# A nanobody against the lipoyl-binding domain of H protein

The binder covered a surface made mostly of β-strands, bordered by loops and a stretch of helix, where acidic side chains lay among alanines, valines and tyrosines. This surface belonged to the lipoyl-binding domain of the glycine cleavage system H protein from Thermotoga maritima.

Target sequence: VATVGITNHAQEQLGDVVYVDLPEVGREVKKGEVVASIESVKAAADVYAPLSGKIVEVNEKLDTEPELINKDPEGEGWLFKME

Starting nanobody (VHH): EVQLVESGGGVVQPGGSLRLSCAASGFTISSYDMYWYRQAAGIERELIASIKKSGKTFYVDSVKGRFTISRDNSENTMYLQMNSLRAEDTGLYYCAKSTGGGERGDDGIGFTIDVWGQGTLVTVSS

In silico complex, binder last:
């Protein structure tokens, strides 16, 4: 099971994140496919699948606390898990 | 040519309503994520609402419950219905279009906004 998030550099480039569009659990994706999107006060970005596989969990905290992506992008700000 | 043209701005009293339009040409609006931004004097342009190609919407807290984003695919036009307007809503309102699949960056993300409109001015004053 892989935990997917964005780097600290990426969150700095985005600025203050206000919304994340997370994938449905159970979706099968291919490496390089758009899986999620992030909207910040100044930018919008797509998140690409790092591997082919199935989405098994999403970080539902981001629905109410999208700023976790800025505060802890490589920890509590994780986006989804896949296998 | 891909183009976005905003209209519907004007002067309105506090508590009033306006409906902004964002007419799209050169592409089909339902195939792309679309955004409304606003810029108050002396402040950087900031996101206020979005509508994904799926139809899913998002609003920042300062406008939630007062503004409604929508689109009419037959008119190829996005709208922003603004109710209960306040002085703080004064600014230049822009619509923006995503690329529909941004170029991939090394960080596993790709920045997506590629086209902006010219803006339409909303002034809320008594």
């Amino acid at each position: 099971v892989a935990t997917v998030g964005i780097t600290n550099h990426a969150q700095e480039q985005l600025g203050d994140v206000v919304y994340v569009d997370l994938p449905e659990v159970g979706r099968e994706v291919k490496k390089g496919e758009v899986v999620a999107s992030i909207e910040s006060v100044k930018a919008a970005a797509d998140v690409y699948a790092p591997l082919s596989g199935k989405i098994v969990e999403v970080n539902e905290k981001l629905d109410t606390e999208p700023e976790l992506i800025n505060k802890d992008p490589e920890g509590e700000g994780w986006l989804f898990k896949m296998e | 040519e891909v183009q976005l043209v905003e209209s519907g701005g004007g002067v309105v009293q506090p508590g009033g309503s306006l409906r902004l339009s964002c007419a799209a040409s050169g592409f089909t609006i339902s195939s792309y994520d679309m955004y409304w931004y606003r810029q108050a004097a002396g402040i950087e342009r900031e996101l206020i609402a979005s509508i994904k190609k799926s139809g899913k919407t998002f609003y920042v807290d300062s406008v939630k419950g007062r503004f409604t984003i929508s689109r009419d695919n037959s008119e190829n036009t996005m709208y922003l219905q603004m109710n209960s307007l306040r002085a703080e809503d004064t600014g230049l309102y822009y619509c923006a279009k995503s690329t529909g699949g941004g170029e991939r960056g090394d960080d596993g993300i790709g920045f997506t906004i590629d086209v902006w409109g010219q803006g339409t001015l909303v002034t809320v004053s008594s």

Residues are numbered sequentially along each chain, not by an antibody scheme. All complexes were modelled, and every binding outcome is a prediction rather than a measurement. Each round altered the parent sequence, meaning the best nanobody so far, and was compared with it.

## CDR3 and CDR2 against the target's strands and helix

In round 1, Gly102Phe weakened predicted binding and was dropped. The glycine's backbone had hydrogen-bonded to target Asp46 and Tyr48. The variant could not be placed reliably, but a bulky ring may have kept the loop from approaching so closely.

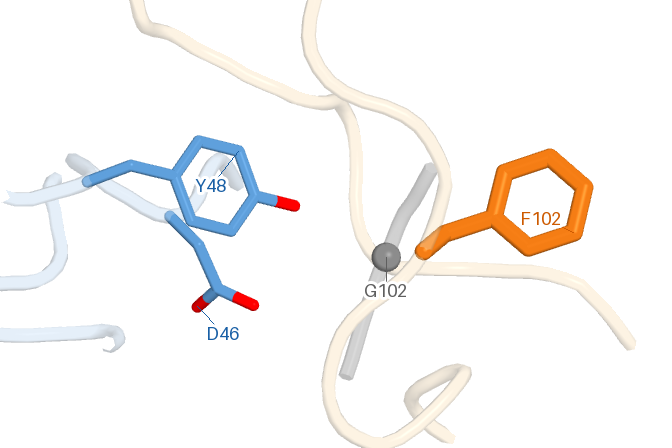
Gly102Phe beside target Asp46 and Tyr48, with the old side chain in gray, the new one in orange and target residues in blue. Each close-up shows one of several predicted models, with close polar atoms joined by dashes; the discussion ignores those that don't recur across predictions.

Round 2 introduced Arg104Val/Ile109Trp, and the modelled interaction became much stronger. Valine rested against target Tyr48, as arginine had. Tryptophan kept isoleucine's contacts with target Ala10, Ala45 and Val47 and exchanged Leu14 for Gln13, perhaps filling the space between helix and strand more fully. Neither substitution was tested alone, and both entered the parent sequence.

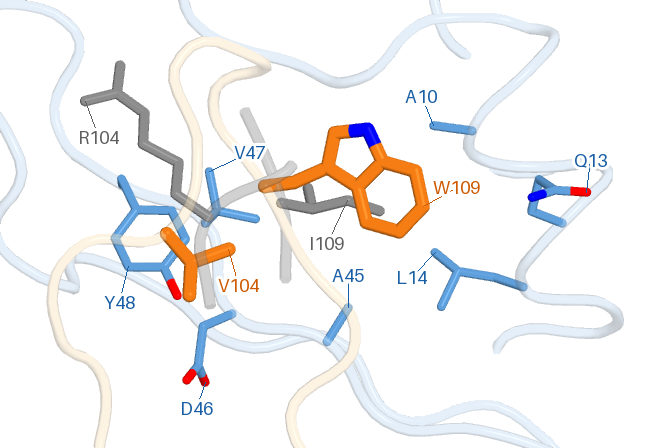
Arg104Val/Ile109Trp with target Ala10, Gln13, Leu14 and Ala45 through Tyr48.

Lys56Leu/Gly101Asp, in round 3, was predicted to be strongly deleterious and was discarded. Binder Lys56 had formed a salt bridge with target Asp21 and a hydrogen bond with Tyr19, while binder Gly101 had grazed target Val34, Asp46 and Tyr48. No dependable complex emerged. Repulsion between the new aspartate and target Asp46 is one possible cause.

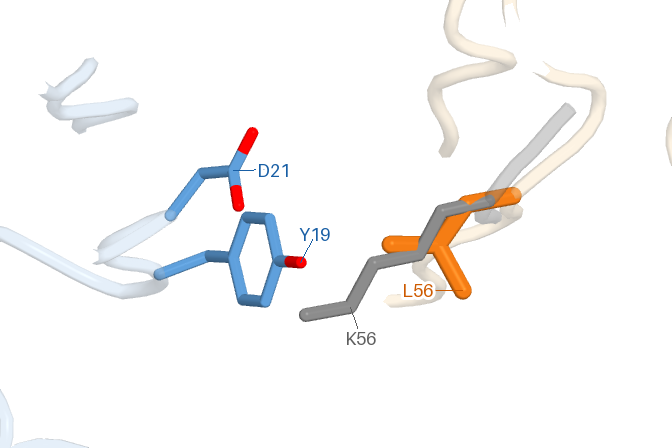
Lys56Leu near target Tyr19 and Asp21.

Round 4 tested Val104Leu, which was predicted to be neutral, so valine stayed. The longer side chain touched target Gly32 instead of Tyr48, suggesting that this part of the loop could accommodate either aliphatic residue.

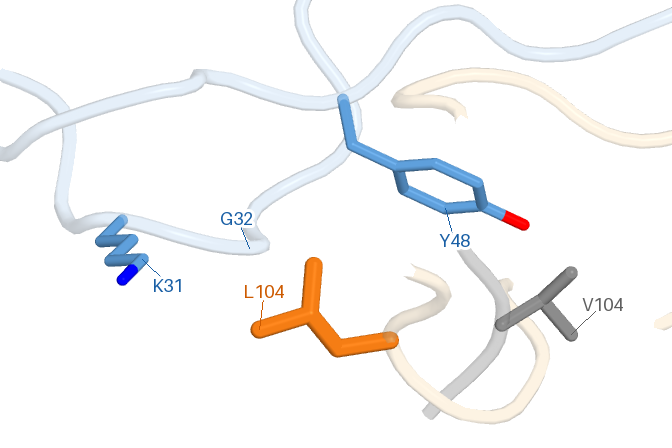
Val104Leu with target Lys31, Gly32 and Tyr48.

With Phe58His/Trp109Ile in round 5, predicted binding was much weaker, and the parent sequence stood. Histidine kept contact with target Tyr19 and hydrogen-bonded to Glu39, but lost Val18. Isoleucine reached target Ile6 while giving up Gln13 and Ala45. Both substitutions reduced nonpolar surface, which the new hydrogen bond may have been unable to offset.

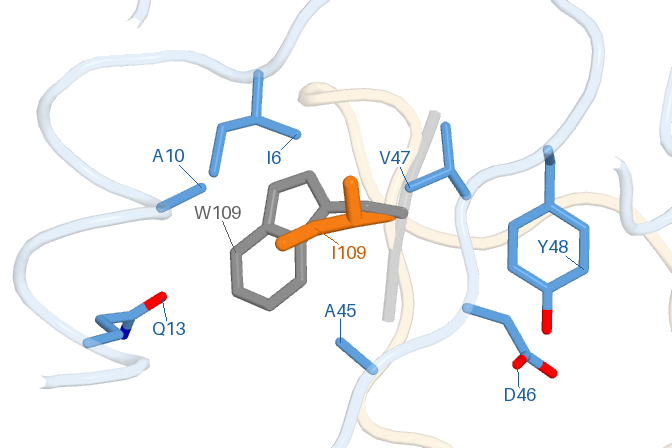
Trp109Ile among target Ile6, Ala10, Gln13 and Ala45 through Tyr48.

## CDR3 around target Tyr48

Gly110His/Ile113Leu was inferior by the score in round 6 and was not kept. Histidine preserved the backbone hydrogen bond to target Asp46 and added a bond to Tyr48, while leucine lay against target Ala44 like the isoleucine before it. Binder Val104 lost its contact with target Tyr48, and the binder's framework lost some packing against target Val41 and Lys42. These losses may have outweighed the new polar contacts.

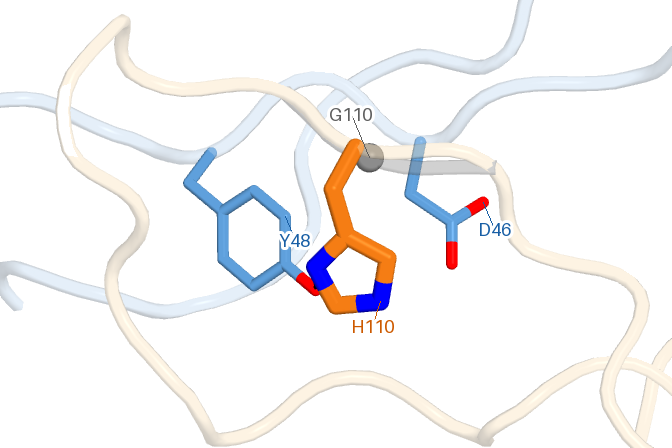
Gly110His next to target Asp46 and Tyr48.

In round 7, Gly105Pro made the nanobody more likely to bind, by the model, and joined the parent sequence. Glycine had made no consistent contact, whereas proline lay against target Tyr48. Proline rings often pair well with aromatic faces, and the restricted backbone may also have steadied the loop.

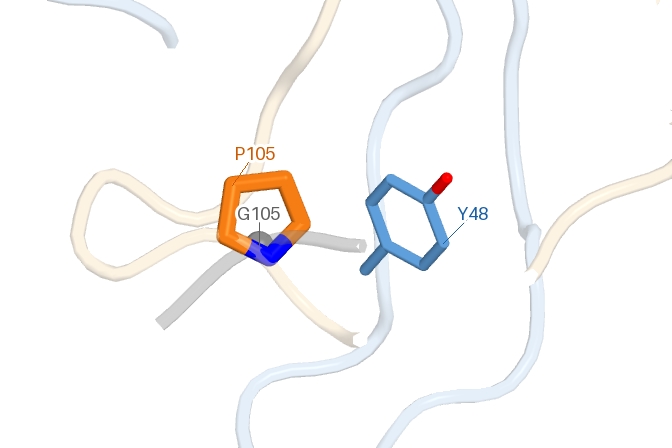
Gly105Pro beside target Tyr48.

## The CDR2 face and the CDR3 strand pairing

Round 8 brought Phe58Gly, which greatly weakened the modelled interaction and was rejected. The phenyl ring had covered target Val18 and Tyr19, and without it the binder found no convincing position. As a lone substitution, this pointed to the ring as an important hydrophobic anchor, although glycine could also have loosened the local backbone.

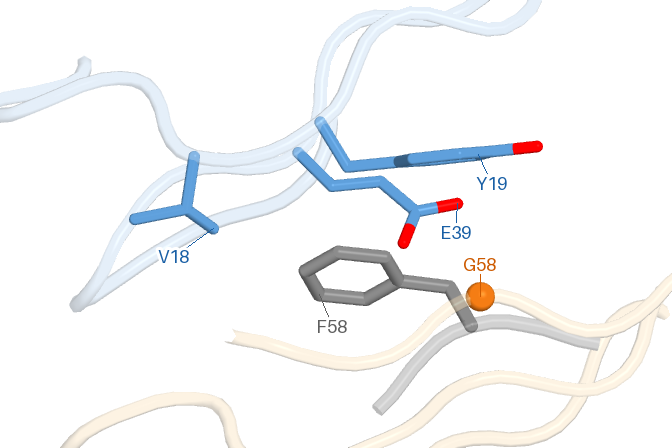
Phe58Gly with target Val18, Tyr19 and Glu39.

Predicted binding was about the same after Lys56Val/Thr112Asn in round 9, and neither substitution was adopted. Valine gave up the salt bridge to target Asp21 and only brushed Tyr19. Asparagine reproduced threonine's contacts, including hydrogen bonds to target Asp46 and the backbone of Ala44. The salt bridge therefore seemed dispensable here, which made its loss a less likely sole explanation for round 3.

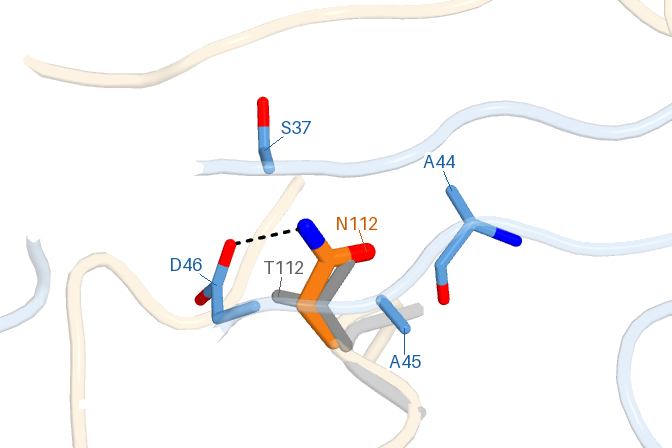
Thr112Asn with target Ser37, Ala44, Ala45 and Asp46.

Phe58Leu/Gly110Tyr left the round 10 design far less likely to bind, by the model, and it was set aside. No trustworthy arrangement was found. Leucine may have covered target Val18 and Tyr19 poorly, or tyrosine may have crowded the site where glycine had paired with the backbone of target Asp46.

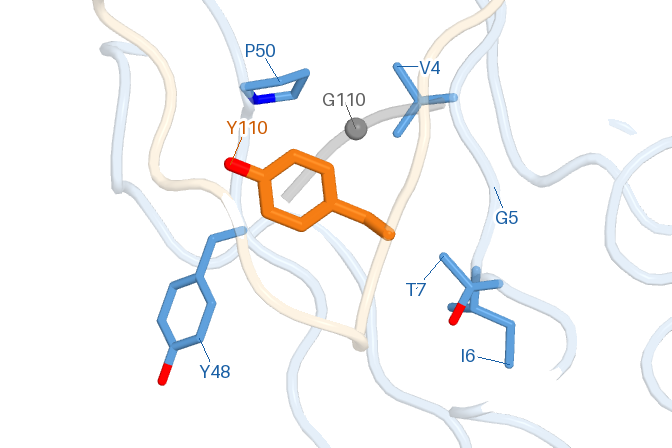
Gly110Tyr, with the old binder laid onto the new pose, near target Val4 through Thr7, Tyr48 and Pro50.

In round 11, Lys52Arg was predicted to be strongly deleterious, so lysine remained. It had touched target Asp21, hydrogen-bonded to Ser37 and formed a salt bridge with Glu39. Arginine bridged both acids but lost the serine bond, and binder Lys56 lost its own bridge to target Asp21. The broad guanidinium group apparently fitted this polar cluster less well, despite carrying the same charge.

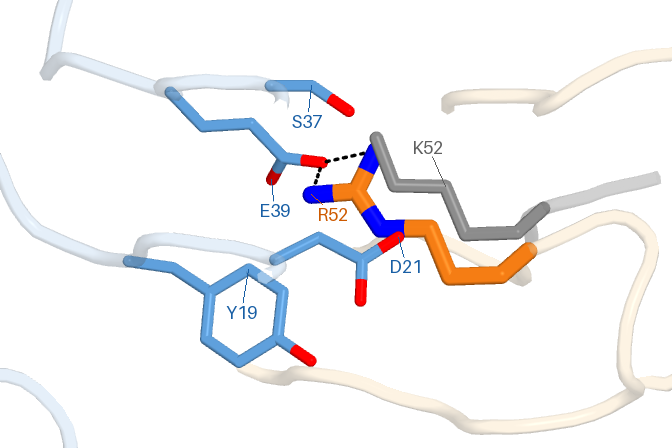
Lys52Arg among target Tyr19, Asp21, Ser37 and Glu39.

Round 12 combined Tyr35Phe/Phe58Met, a pair that was far inferior by the score and went no further. Phenylalanine retained tyrosine's contacts with target Glu39 and Ala44, while methionine touched target Tyr19 but not Val18. That loss echoed round 5, although an effect of the missing tyrosine hydroxyl could not be excluded.

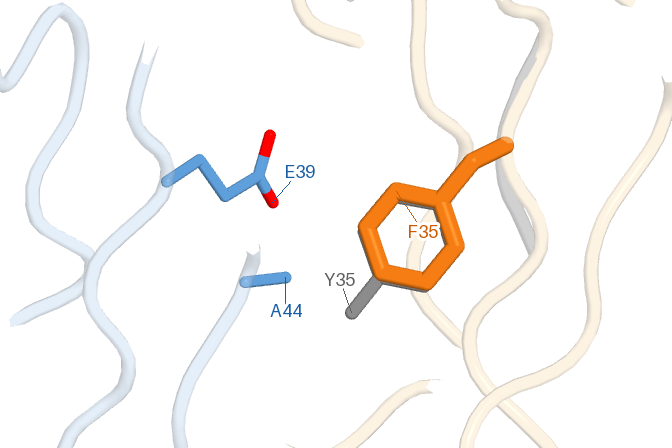
Tyr35Phe beside target Glu39 and Ala44.

The substitutions of round 13, Pro105Ile/Phe111Gln, made predicted binding much weaker and were abandoned. Proline had met target Tyr48, and phenylalanine had nestled among target Gln13, Leu14 and Ala43. The variant's placement was uncertain. Either losing the proline's rigidity or putting a polar amide into a largely nonpolar site could have been responsible.

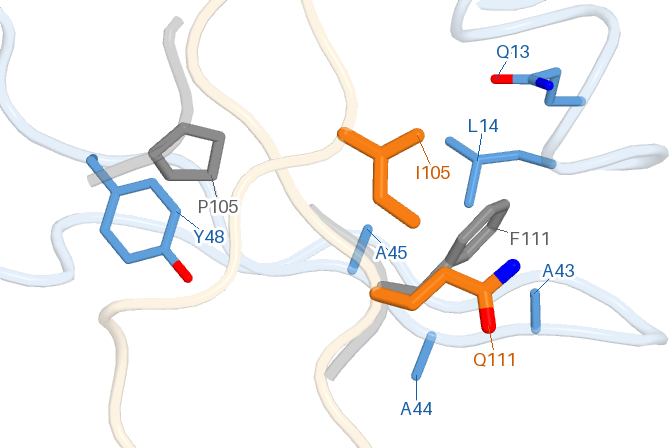
Pro105Ile/Phe111Gln with target Gln13, Leu14, Ala43 through Ala45 and Tyr48.

Lys52Ser, in round 14, weakened the modelled interaction and was not retained. Serine made no lasting contact, presumably being too short to reach target Asp21, Ser37 and Glu39. The penalty was smaller than with arginine, suggesting that a poorly fitting charge could cost more than an absent one.

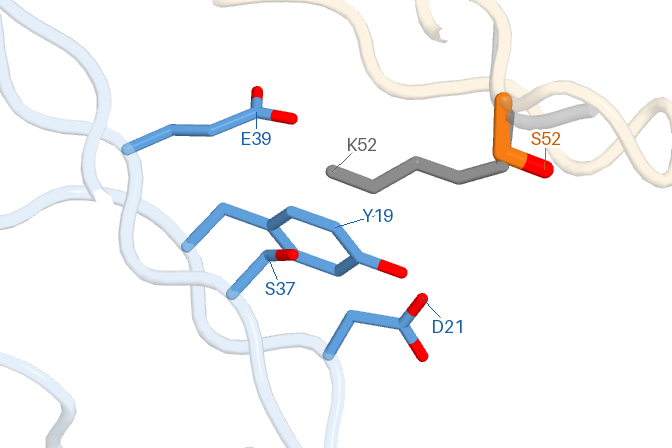
Lys52Ser with target Tyr19, Asp21, Ser37 and Glu39.

## The margins of CDR2 and CDR3

In round 15, Thr57Ile/Ser98Gly was predicted to be beneficial, and the variant became the parent sequence. Neither position made steady contact with the target before or after, so the contacts did not explain the gain. An indirect effect on loop shape was possible.

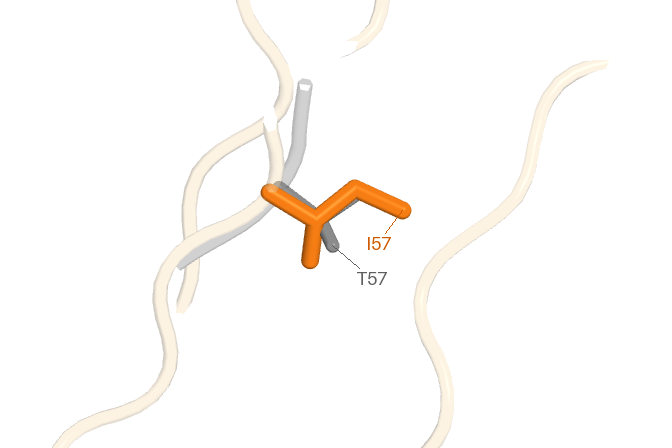
Thr57Ile, with no target residue close enough to be drawn.

Thr99Ser left predicted binding essentially unchanged in round 16, and threonine was kept. Both residues only skimmed target Asp46, so threonine's extra methyl group appeared to matter little.

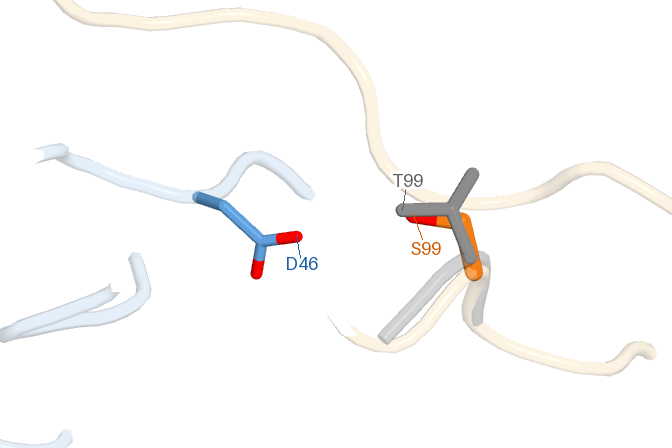
Thr99Ser near target Asp46.

## The whole interface

The best design came from round 15 and carried Thr57Ile/Ser98Gly/Arg104Val/Gly105Pro/Ile109Trp. Its predicted binding was much stronger than that of the starting nanobody, and its interface was modelled with confidence.

Final sequence: EVQLVESGGGVVQPGGSLRLSCAASGFTISSYDMYWYRQAAGIERELIASIKKSGKIFYVDSVKGRFTISRDNSENTMYLQMNSLRAEDTGLYYCAKGTGGGEVPDDGWGFTIDVWGQGTLVTVSS

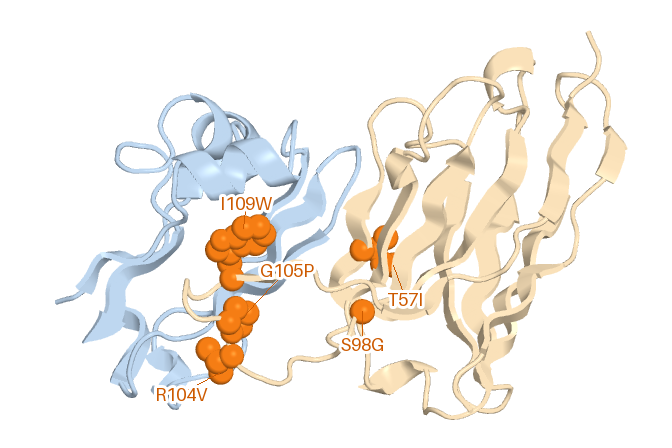
The whole final complex, with the target in pale blue, the binder in pale orange and the side chains that differ from the start as orange spheres.

The predictions favored a CDR3 that ran alongside the target's strand, with binder Gly108, Gly110 and Thr112 making backbone hydrogen bonds to target Tyr48, Asp46 and Ala44, respectively. Beside this pairing, the best design placed large aromatics, binder Trp109 and Phe111, between the target's helix and strand, although neither was tested in isolation. Near target Tyr48, the model preferred proline to glycine at binder position 105 and accepted valine or leucine at 104.

In CDR2, the predictions favored Phe58 over target Val18 and Tyr19, and Lys52 within the cluster of target Asp21, Ser37 and Glu39. Binder Tyr35, Tyr37, Leu47 and Ser50 extended the interface along the target from Glu39 to Ala44. Binder positions 56, 99 and 112 tolerated some change.

By the model, the clearest things to avoid were stripping the ring from binder position 58, exchanging Lys52 for arginine or serine, and putting phenylalanine at 102. Bulky residues at 110, aspartate at 101 and glutamine at 111 were also suspect, but each appeared only alongside another substitution.